Interviewer: A lone tryptophan stands out on this largely helical patch of RecX, a bacterial regulatory protein. The starting design is an 85-residue minibinder.

Target sequence: MEMVMARKNVGKSGETGERSVDHDMMLQSRSENNDQEKFAEYVKAHGAESQFLTLEDERHLLRAAVARFDISFDEARWLASGILLESGVALESDLDSKIEGVLQRFAKTGKKVTKAEFEDAVAIYRIWAKKGIGNLQVREKLKRIIENNPWKVGRSRYLRSRRWFRKIDSD

Starting binder: MNEDDELAIRILREFREEYRKFRRNGKPDEEPFKELIARLKEILENSDSLSSALRNHLEIALDLDDDGDLELVFVVIERFLDRLA

Predicted complex (target, then binder):
């Protein structure tokens, strides 16, 4: 009954086919914009509650984008990053990339990060992250970043050893 | 320590003093910092003899200044100068 009938007055309808395609594209375009707007409101409500968003929190936002809002990971990352930056929220994923660049610059000449340079990177990261991450957690993070790169660490000035670095995650 | 290092370090000490005044006074006049940063950029661009440690710290501080984060520039500078004392 329903698909019948009333509307098929239009068997003349190469034009109808074109309008159907255009209409479907319009609806799809509106649906995609609506999903992006809904995701943006979700990010504002759930992602901007603190000044620092962890990797796990970001992962949760991106999973919601795919599962609930029919948005690709790339679209969601782009939208969330923009909204969170405007809100003054620091993203752990972004800060991890930026601090790797700082460590790379320290390691540029000798492929080595000294203890003093490591401590500088810790201070920078903690300020970037505001109150969102503790001193030990930053040290453990930077240790892992260094270990994942072809960089060495310098010996302690007084102990002449790399013990300062090896002990970082002693808990 | 060479002449270019000594000049850069004097400018960094001036930056530290200006930032301490800025913090005490509460109202920012950023023009003194712009002048000091410009002098450091000139040294970085024109010197062949800067020590590697100083060059690397200047580059990081200048990158942080491009981001507009004056507090971080001060932190990097103060920590570097403390190690020289």
């Amino acid at each position: 009954m329903e698909m019948v009938m009333a509307r098929k007055n239009v068997g003349k309808s190469g034009e109808t086919g074109e309008r159907s395609v255009d209409h479907d594209m319009m609806l799809q375009s509106r649906s995609e914009n609506n999903d992006q707007e809904k995701f943006a409101e979700y990010v504002k409500a759930h992602g901007a509650e603190s000044q620092f968003l962890t990797l796990e929190d970001e992962r949760h936002l991106l999973r919601a984008a795919v599962a609930r809002f029919d948005i690709s990971f790339d679209e969601a990352r782009w939208l969330a990053s923009g909204i969170l930056l405007e809100s003054g929220v620091a993203l752990e994923s972004d800060l991890d990339s930026k601090i790797e660049g700082v460590l790379q610059r320290f390691a540029k000449t000798g492929k080595k990060v000294t203890k003093a340079e490591f401590e500088d990177a810790v201070a920078i990261y903690r300020i970037w992250a505001k109150k969102g991450i503790g001193n030990l957690q930053v040290r453990e993070k930077l240790k892992r970043i260094i270990e994942n790169n072809p960089w060495k660490v310098g010996r302690s000035r007084y102990l002449r050893s790399r013990r300062w670095f090896r002990k970082i995650d002693s808990d | 320590m060479n002449e270019d290092d000594e000049l850069a370090i004097r400018i960094l000490r001036e930056f530290r003093e200006e930032y301490r005044k800025f913090r005490r006074n509460g109202k920012p006049d950023e023009e003194p910092f712009k002048e000091l940063i410009a002098r450091l950029k000139e040294i970085l661009e024109n010197s062949d003899s800067l020590s590697s440690a100083l060059r690397n710290h200047l580059e990081i501080a200048l990158d942080l200044d491009d981001d507009g984060d004056l507090e971080l520039v001060f932190v990097v500078i103060e920590r570097f100068l403390d190690r020289l004392a």

How do they meet?

Designer: All structures and binding effects here are computed, not measured. The binder's third helix faces the target's Arg105, Phe106 and Lys108, while its fourth reaches from Ala116 and Asp120 to Ile124, Ile127 and that tryptophan, Trp128. Every residue we discuss from 97 upward is the target's, and the lower numbers are the binder's. Each step compares a substitution with the reference, the best design so far.

Interviewer: Could arginine 79 to tryptophan, in the fourth helix, cost the binder some grip?

Designer: No, the predicted grip stays about the same, so the reference stands. Arg79 forms a salt bridge with the target's Asp120 and rests against Glu119 and Ala123. Tryptophan hydrogen-bonds to Asp120 instead and lies against Ala123 and Ile124. The binder shifts, gaining contact with Lys98 but losing some elsewhere, and these changes may cancel.

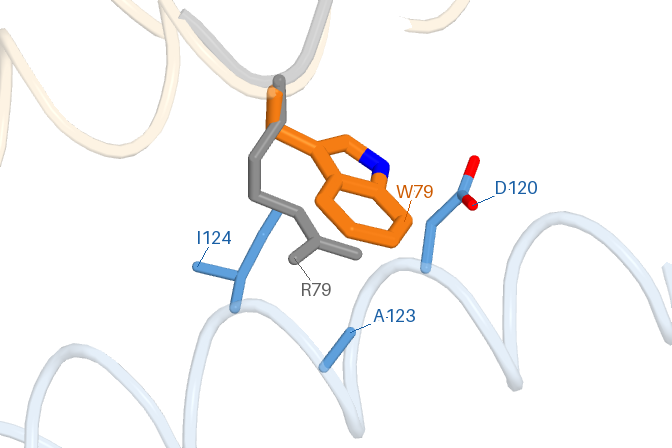
Arginine 79 to tryptophan by Asp120, Ala123 and Ile124, with the old binder laid onto the new pose, the old side chain gray, the new orange and target residues blue. Only one of the repeated predictions is pictured each time, with dashes for its possible hydrogen bonds; the text goes by what most predictions agree on, which may be fewer bonds.

Interviewer: Any binding penalty from glutamate 59 to lysine, in the third helix?

Designer: Yes, a predicted penalty, and we leave it out. Glu59 pairs with the target's Arg105 and Lys108, whereas the lysine variant has no reliable placement. A positive charge facing these positive neighbours is probably repelled.

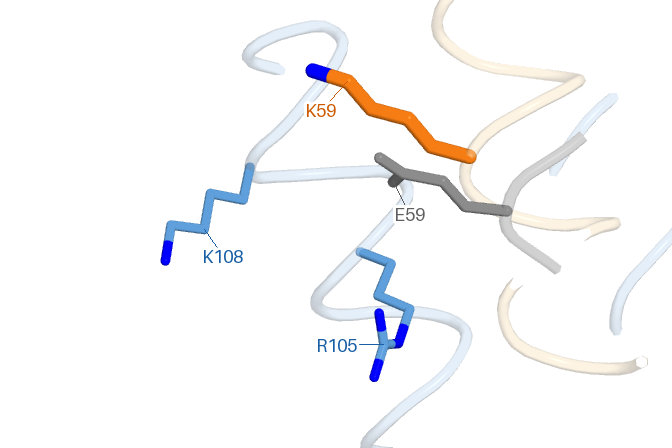
Glutamate 59 to lysine, with the target's Arg105 and Lys108.

Interviewer: What verdict would you give aspartate 63 to threonine, a turn along that helix?

Designer: Neutral; modelled binding is flat and the reference stays. Asp63 leans on the target's Arg105 and forms a salt bridge with it, while threonine makes no lasting contact. That charge pair apparently contributes little.

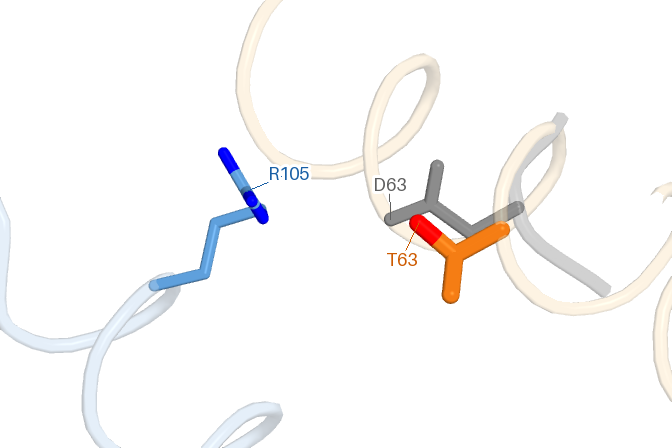
Aspartate 63 to threonine, with the target's Arg105.

Interviewer: And aspartate 63 to tyrosine: a help, a hindrance, or neither?

Designer: A help, by prediction, and it becomes the reference. The salt bridge goes, but the ring lies against the target's Val102 as well as Arg105, plausibly covering greasy surface that aspartate cannot. Elsewhere, the binder's Asp67 pairs with Lys98 and Asn56 bonds to the Phe106 backbone, though His57 loses its bond to Asp120 and Glu59 its bridge to Arg105.

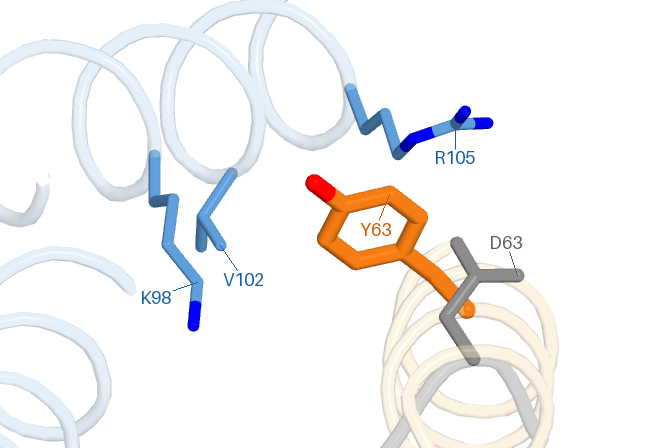
Aspartate 63 to tyrosine, with the target's Lys98, Val102 and Arg105.

Interviewer: Would isoleucine 60 to alanine, also in the third helix, be worth keeping?

Designer: Yes, predicted binding improves, so it joins Tyr63 in the reference. Ile60 touches the target's Val102, Arg105 and Phe106; alanine touches only Phe106. Less bulk may let the helix settle better, since the binder's Ser52 now meets Thr109 and His57 meets Phe106 and Glu117, even as the fourth helix sheds some packing.

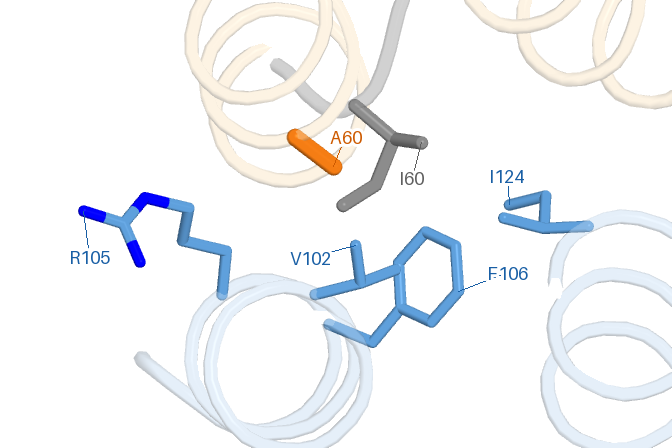
Isoleucine 60 to alanine, with the target's Val102, Arg105, Phe106 and Ile124.

Interviewer: Could asparagine 56 to serine, a turn earlier, weaken the grip?

Designer: Yes, the predicted grip loosens sharply, and we keep asparagine. It sits against the target's Phe106 and hydrogen-bonds to Thr109 in the adjoining loop. With serine, the docking becomes uncertain. Serine can hydrogen-bond too, but is probably too short to do the same job.

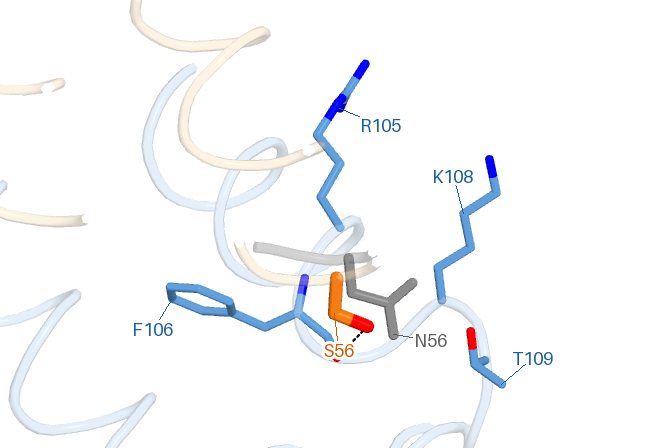
Asparagine 56 to serine, with the target's Arg105, Phe106, Lys108 and Thr109.

Interviewer: Any penalty from alanine 60 to glutamate?

Designer: Yes, a large one in the prediction, so alanine stays. Its methyl group meets the target's Phe106, while glutamate leaves no trustworthy binding arrangement. Despite Arg105 nearby, a longer, charged side chain seems ill suited to this close, hydrophobic spot.

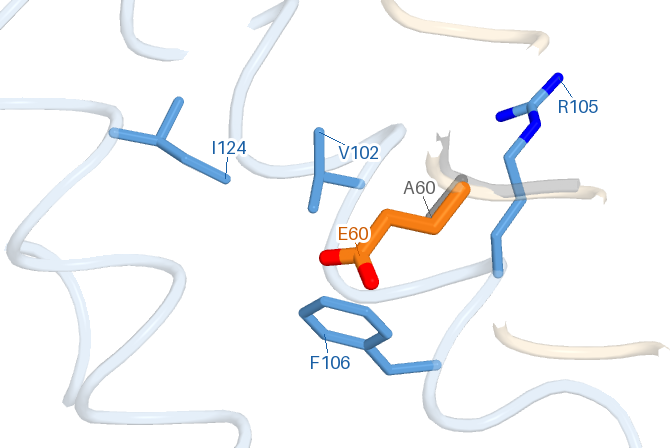
Alanine 60 to glutamate, with the variant laid onto the earlier pose by the target's Val102, Arg105, Phe106 and Ile124.

Interviewer: Your verdict on arginine 83 to asparagine, near the binder's end?

Designer: Unfavourable; computed binding drops steeply and the reference holds. Arg83 lies against the target's Ala116 and forms a salt bridge with Asp120. The asparagine variant cannot be placed with confidence, perhaps because it lacks both the reach and the charge.

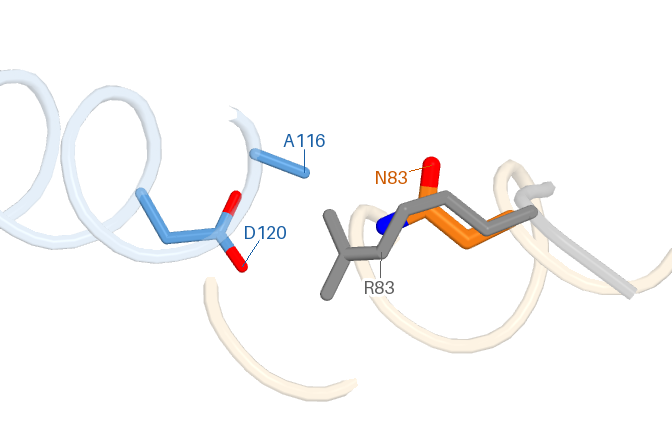
Arginine 83 to asparagine, with the target's Ala116 and Asp120.

Interviewer: Is tyrosine 63 to tryptophan a help, a hindrance, or neither?

Designer: A major predicted hindrance, so tyrosine remains. Tryptophan keeps tyrosine's contacts with the target's Gly101, Val102 and Arg105 and adds Lys98, while the binder's Leu64 loses Ile124. Those contacts hardly explain such a fall, though the larger ring may fit awkwardly.

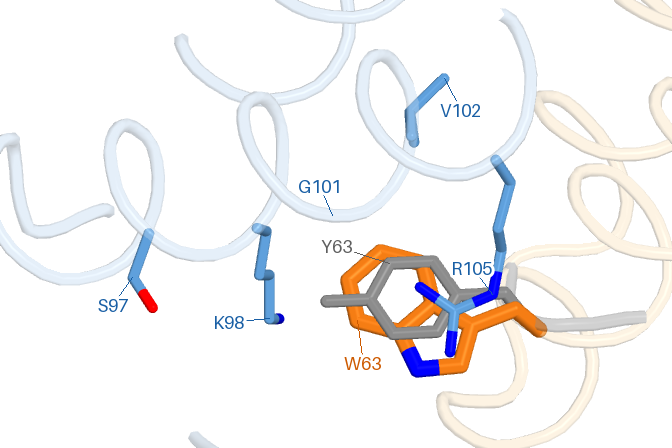
Tyrosine 63 to tryptophan, with the target's Ser97, Lys98, Gly101, Val102 and Arg105.

Interviewer: If arginine 83 to histidine were adopted, would it be worth keeping?

Designer: No, expected binding declines greatly. In place of arginine's hold on the target's Ala116 and Asp120, there is no dependable pose. Histidine is shorter and mostly uncharged at neutral pH, which probably makes it a poor partner for that aspartate.

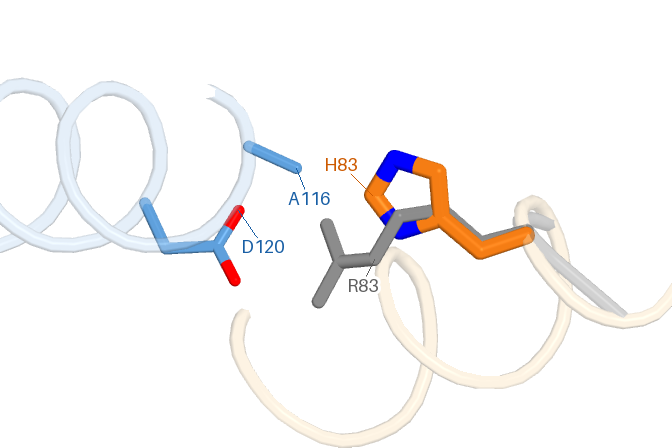
Arginine 83 to histidine, with the variant laid onto the earlier pose by the target's Ala116 and Asp120.

Interviewer: Could serine 52 to aspartate, early in the third helix, cost some grip?

Designer: No, the modelled grip stays much as before, as does the reference. Both side chains touch the target's Thr109, and the added charge finds no partner at this edge of the site.

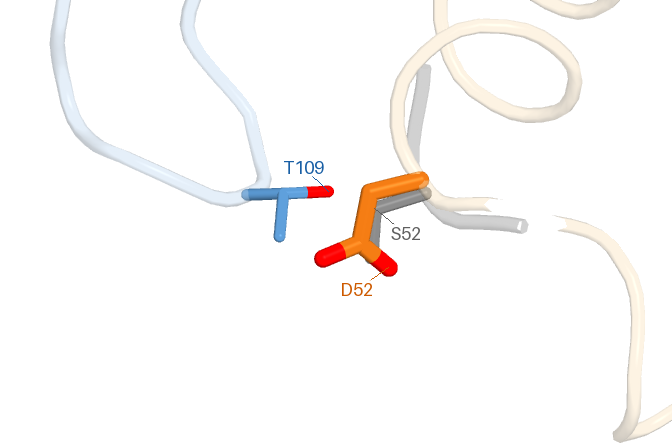
Serine 52 to aspartate, with the target's Thr109.

Interviewer: Any penalty from leucine 72 to methionine, in the fourth helix?

Designer: None; it's a large predicted bonus, and the reference now carries Ala60, Tyr63 and Met72. Both side chains nestle against the target's Ile124, Ile127 and Trp128. The binder's Arg79 regains Ala123, while Leu64 loses Ile124. The contacts alone don't account for the gain, but flexible, unbranched methionine may mould better to this hydrophobic patch.

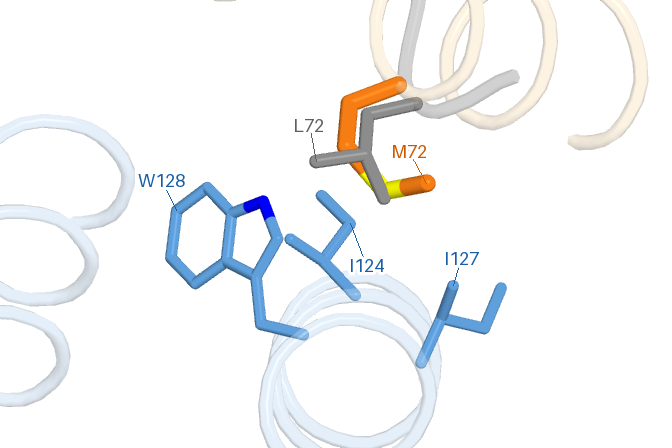
Leucine 72 to methionine, with the target's Ile124, Ile127 and Trp128.

Interviewer: What verdict would you give arginine 79 to serine?

Designer: Unfavourable; predicted binding goes down, so arginine stays. Serine gives up the Asp120 salt bridge and the Ala123 contact, touching only the target's Ile124. Other contacts rearrange, with the binder's Tyr63 losing Val102 and Asp69 losing Trp128. Since tryptophan is tolerated in the starting design, reaching and bonding to Asp120 may matter more here than charge.

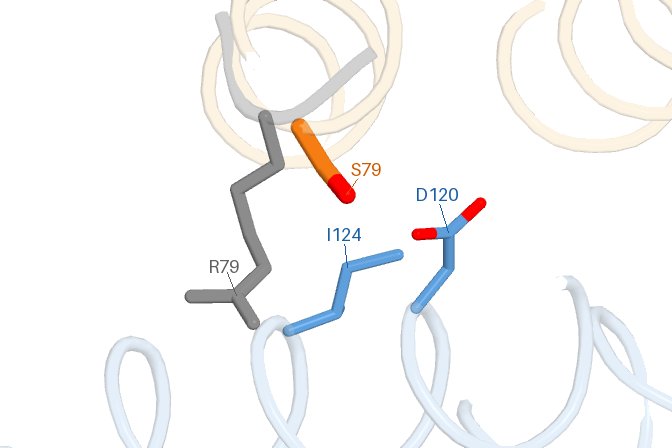
Arginine 79 to serine by the target's Asp120 and Ile124, with the old binder laid onto the new pose.

Interviewer: Does tyrosine 63 to phenylalanine help, hinder, or do neither?

Designer: Neither, really, in the predictions, and we retain tyrosine. Its hydroxyl bonds to the backbone of the target's Lys98. Phenylalanine loses that bond but still covers Gly101, Val102 and Arg105, suggesting that the ring supplies the benefit.

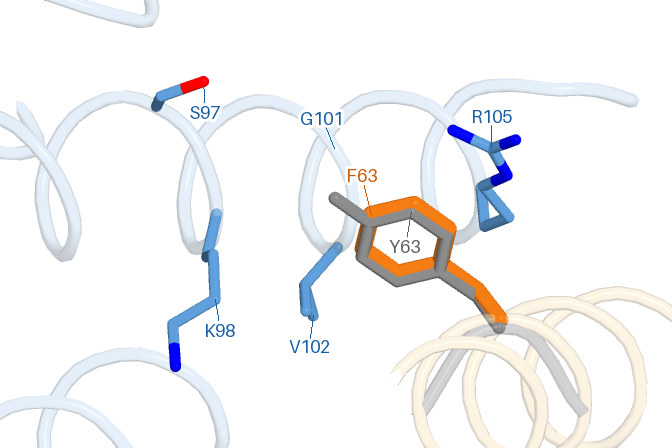
Tyrosine 63 to phenylalanine, with the target's Ser97, Lys98, Gly101, Val102 and Arg105.

Interviewer: Is aspartate 69 to glutamate, in the loop between those helices, worth keeping?

Designer: Not especially; computed binding barely changes, so aspartate stays. Both hydrogen-bond to the target's Trp128. Glutamate also leans on that ring and pairs with Lys98, but ordering a longer side chain may offset those gains.

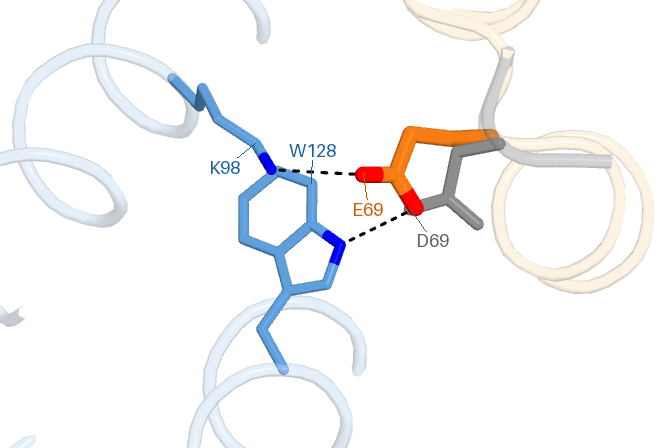
Aspartate 69 to glutamate, with the target's Lys98 and Trp128.

Interviewer: Could arginine 83 to lysine cost the binder some grip?

Designer: Yes, the predicted grip loosens greatly, and the reference stands. Lysine still forms a salt bridge with the target's Asp120 but no longer touches Ala116, and the binder's His57 loses Glu117. New contacts from Asn56 and Val75 don't compensate. Charge alone seems insufficient; arginine's reach and flat guanidinium group probably matter too.

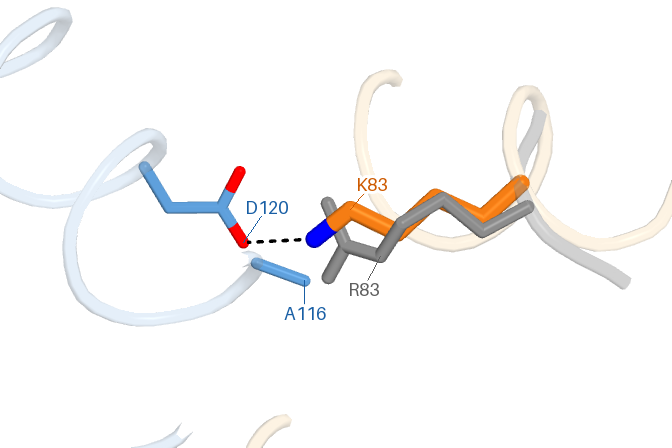
Arginine 83 to lysine, with the target's Ala116 and Asp120.

Interviewer: Any binding penalty from glutamate 59 to glycine?

Designer: None predicted, and no bonus either, so glutamate stays. It rests on the target's Arg105 and pairs with Lys108, whereas glycine only grazes Arg105. The binder's Arg55 picks up Thr109 and Asn56 bonds to Glu117, which may compensate. The earlier lysine penalty therefore looks more like repulsion than a missing salt bridge.

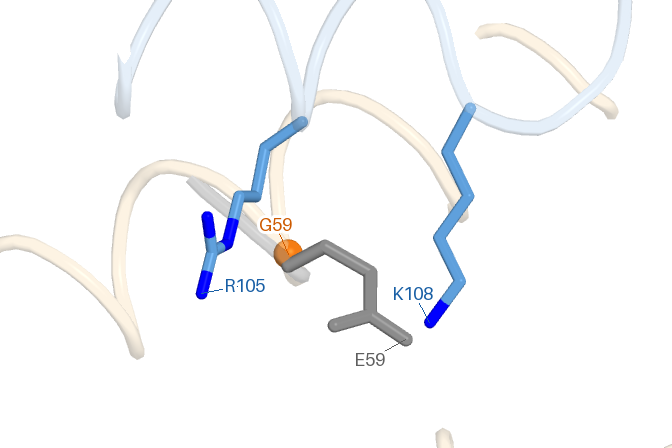
Glutamate 59 to glycine, with the target's Arg105 and Lys108.

Interviewer: Which design comes out best overall?

Designer: The one combining aspartate 63 to tyrosine, isoleucine 60 to alanine and leucine 72 to methionine. It is predicted to bind far better than the start, with a confidently modelled interface.

Final binder: MNEDDELAIRILREFREEYRKFRRNGKPDEEPFKELIARLKEILENSDSLSSALRNHLEAALYLDDDGDLEMVFVVIERFLDRLA

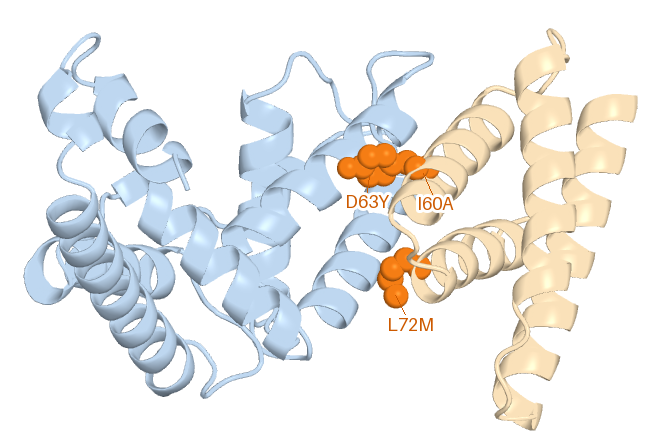
The whole final complex, with the target pale blue, the binder pale orange and side chains that differ from the start as orange spheres.

Interviewer: So what does this target want from a binder?

Designer: The predictions favour well-fitted hydrophobic contacts flanked by polar anchors. That means methionine at binder position 72 against the target's Ile124, Ile127 and Trp128, a tyrosine or phenylalanine ring at 63 over Gly101, Val102 and Arg105, and a small alanine at 60 against Phe106. The anchors are asparagine at 56, bonding to Thr109 and the Phe106 backbone, and arginine at 83, meeting Ala116 and Asp120. Position 79 appears to want a side chain long enough to bond with Asp120, while 52 and 69 accept the modest changes tried.

The predictions disfavour lysine at 59, glutamate at 60, tryptophan at 63, serine at 56 or 79, and every replacement tried at 83, even lysine. On this surface, the shape of a side chain seems to count for more than simply adding contacts.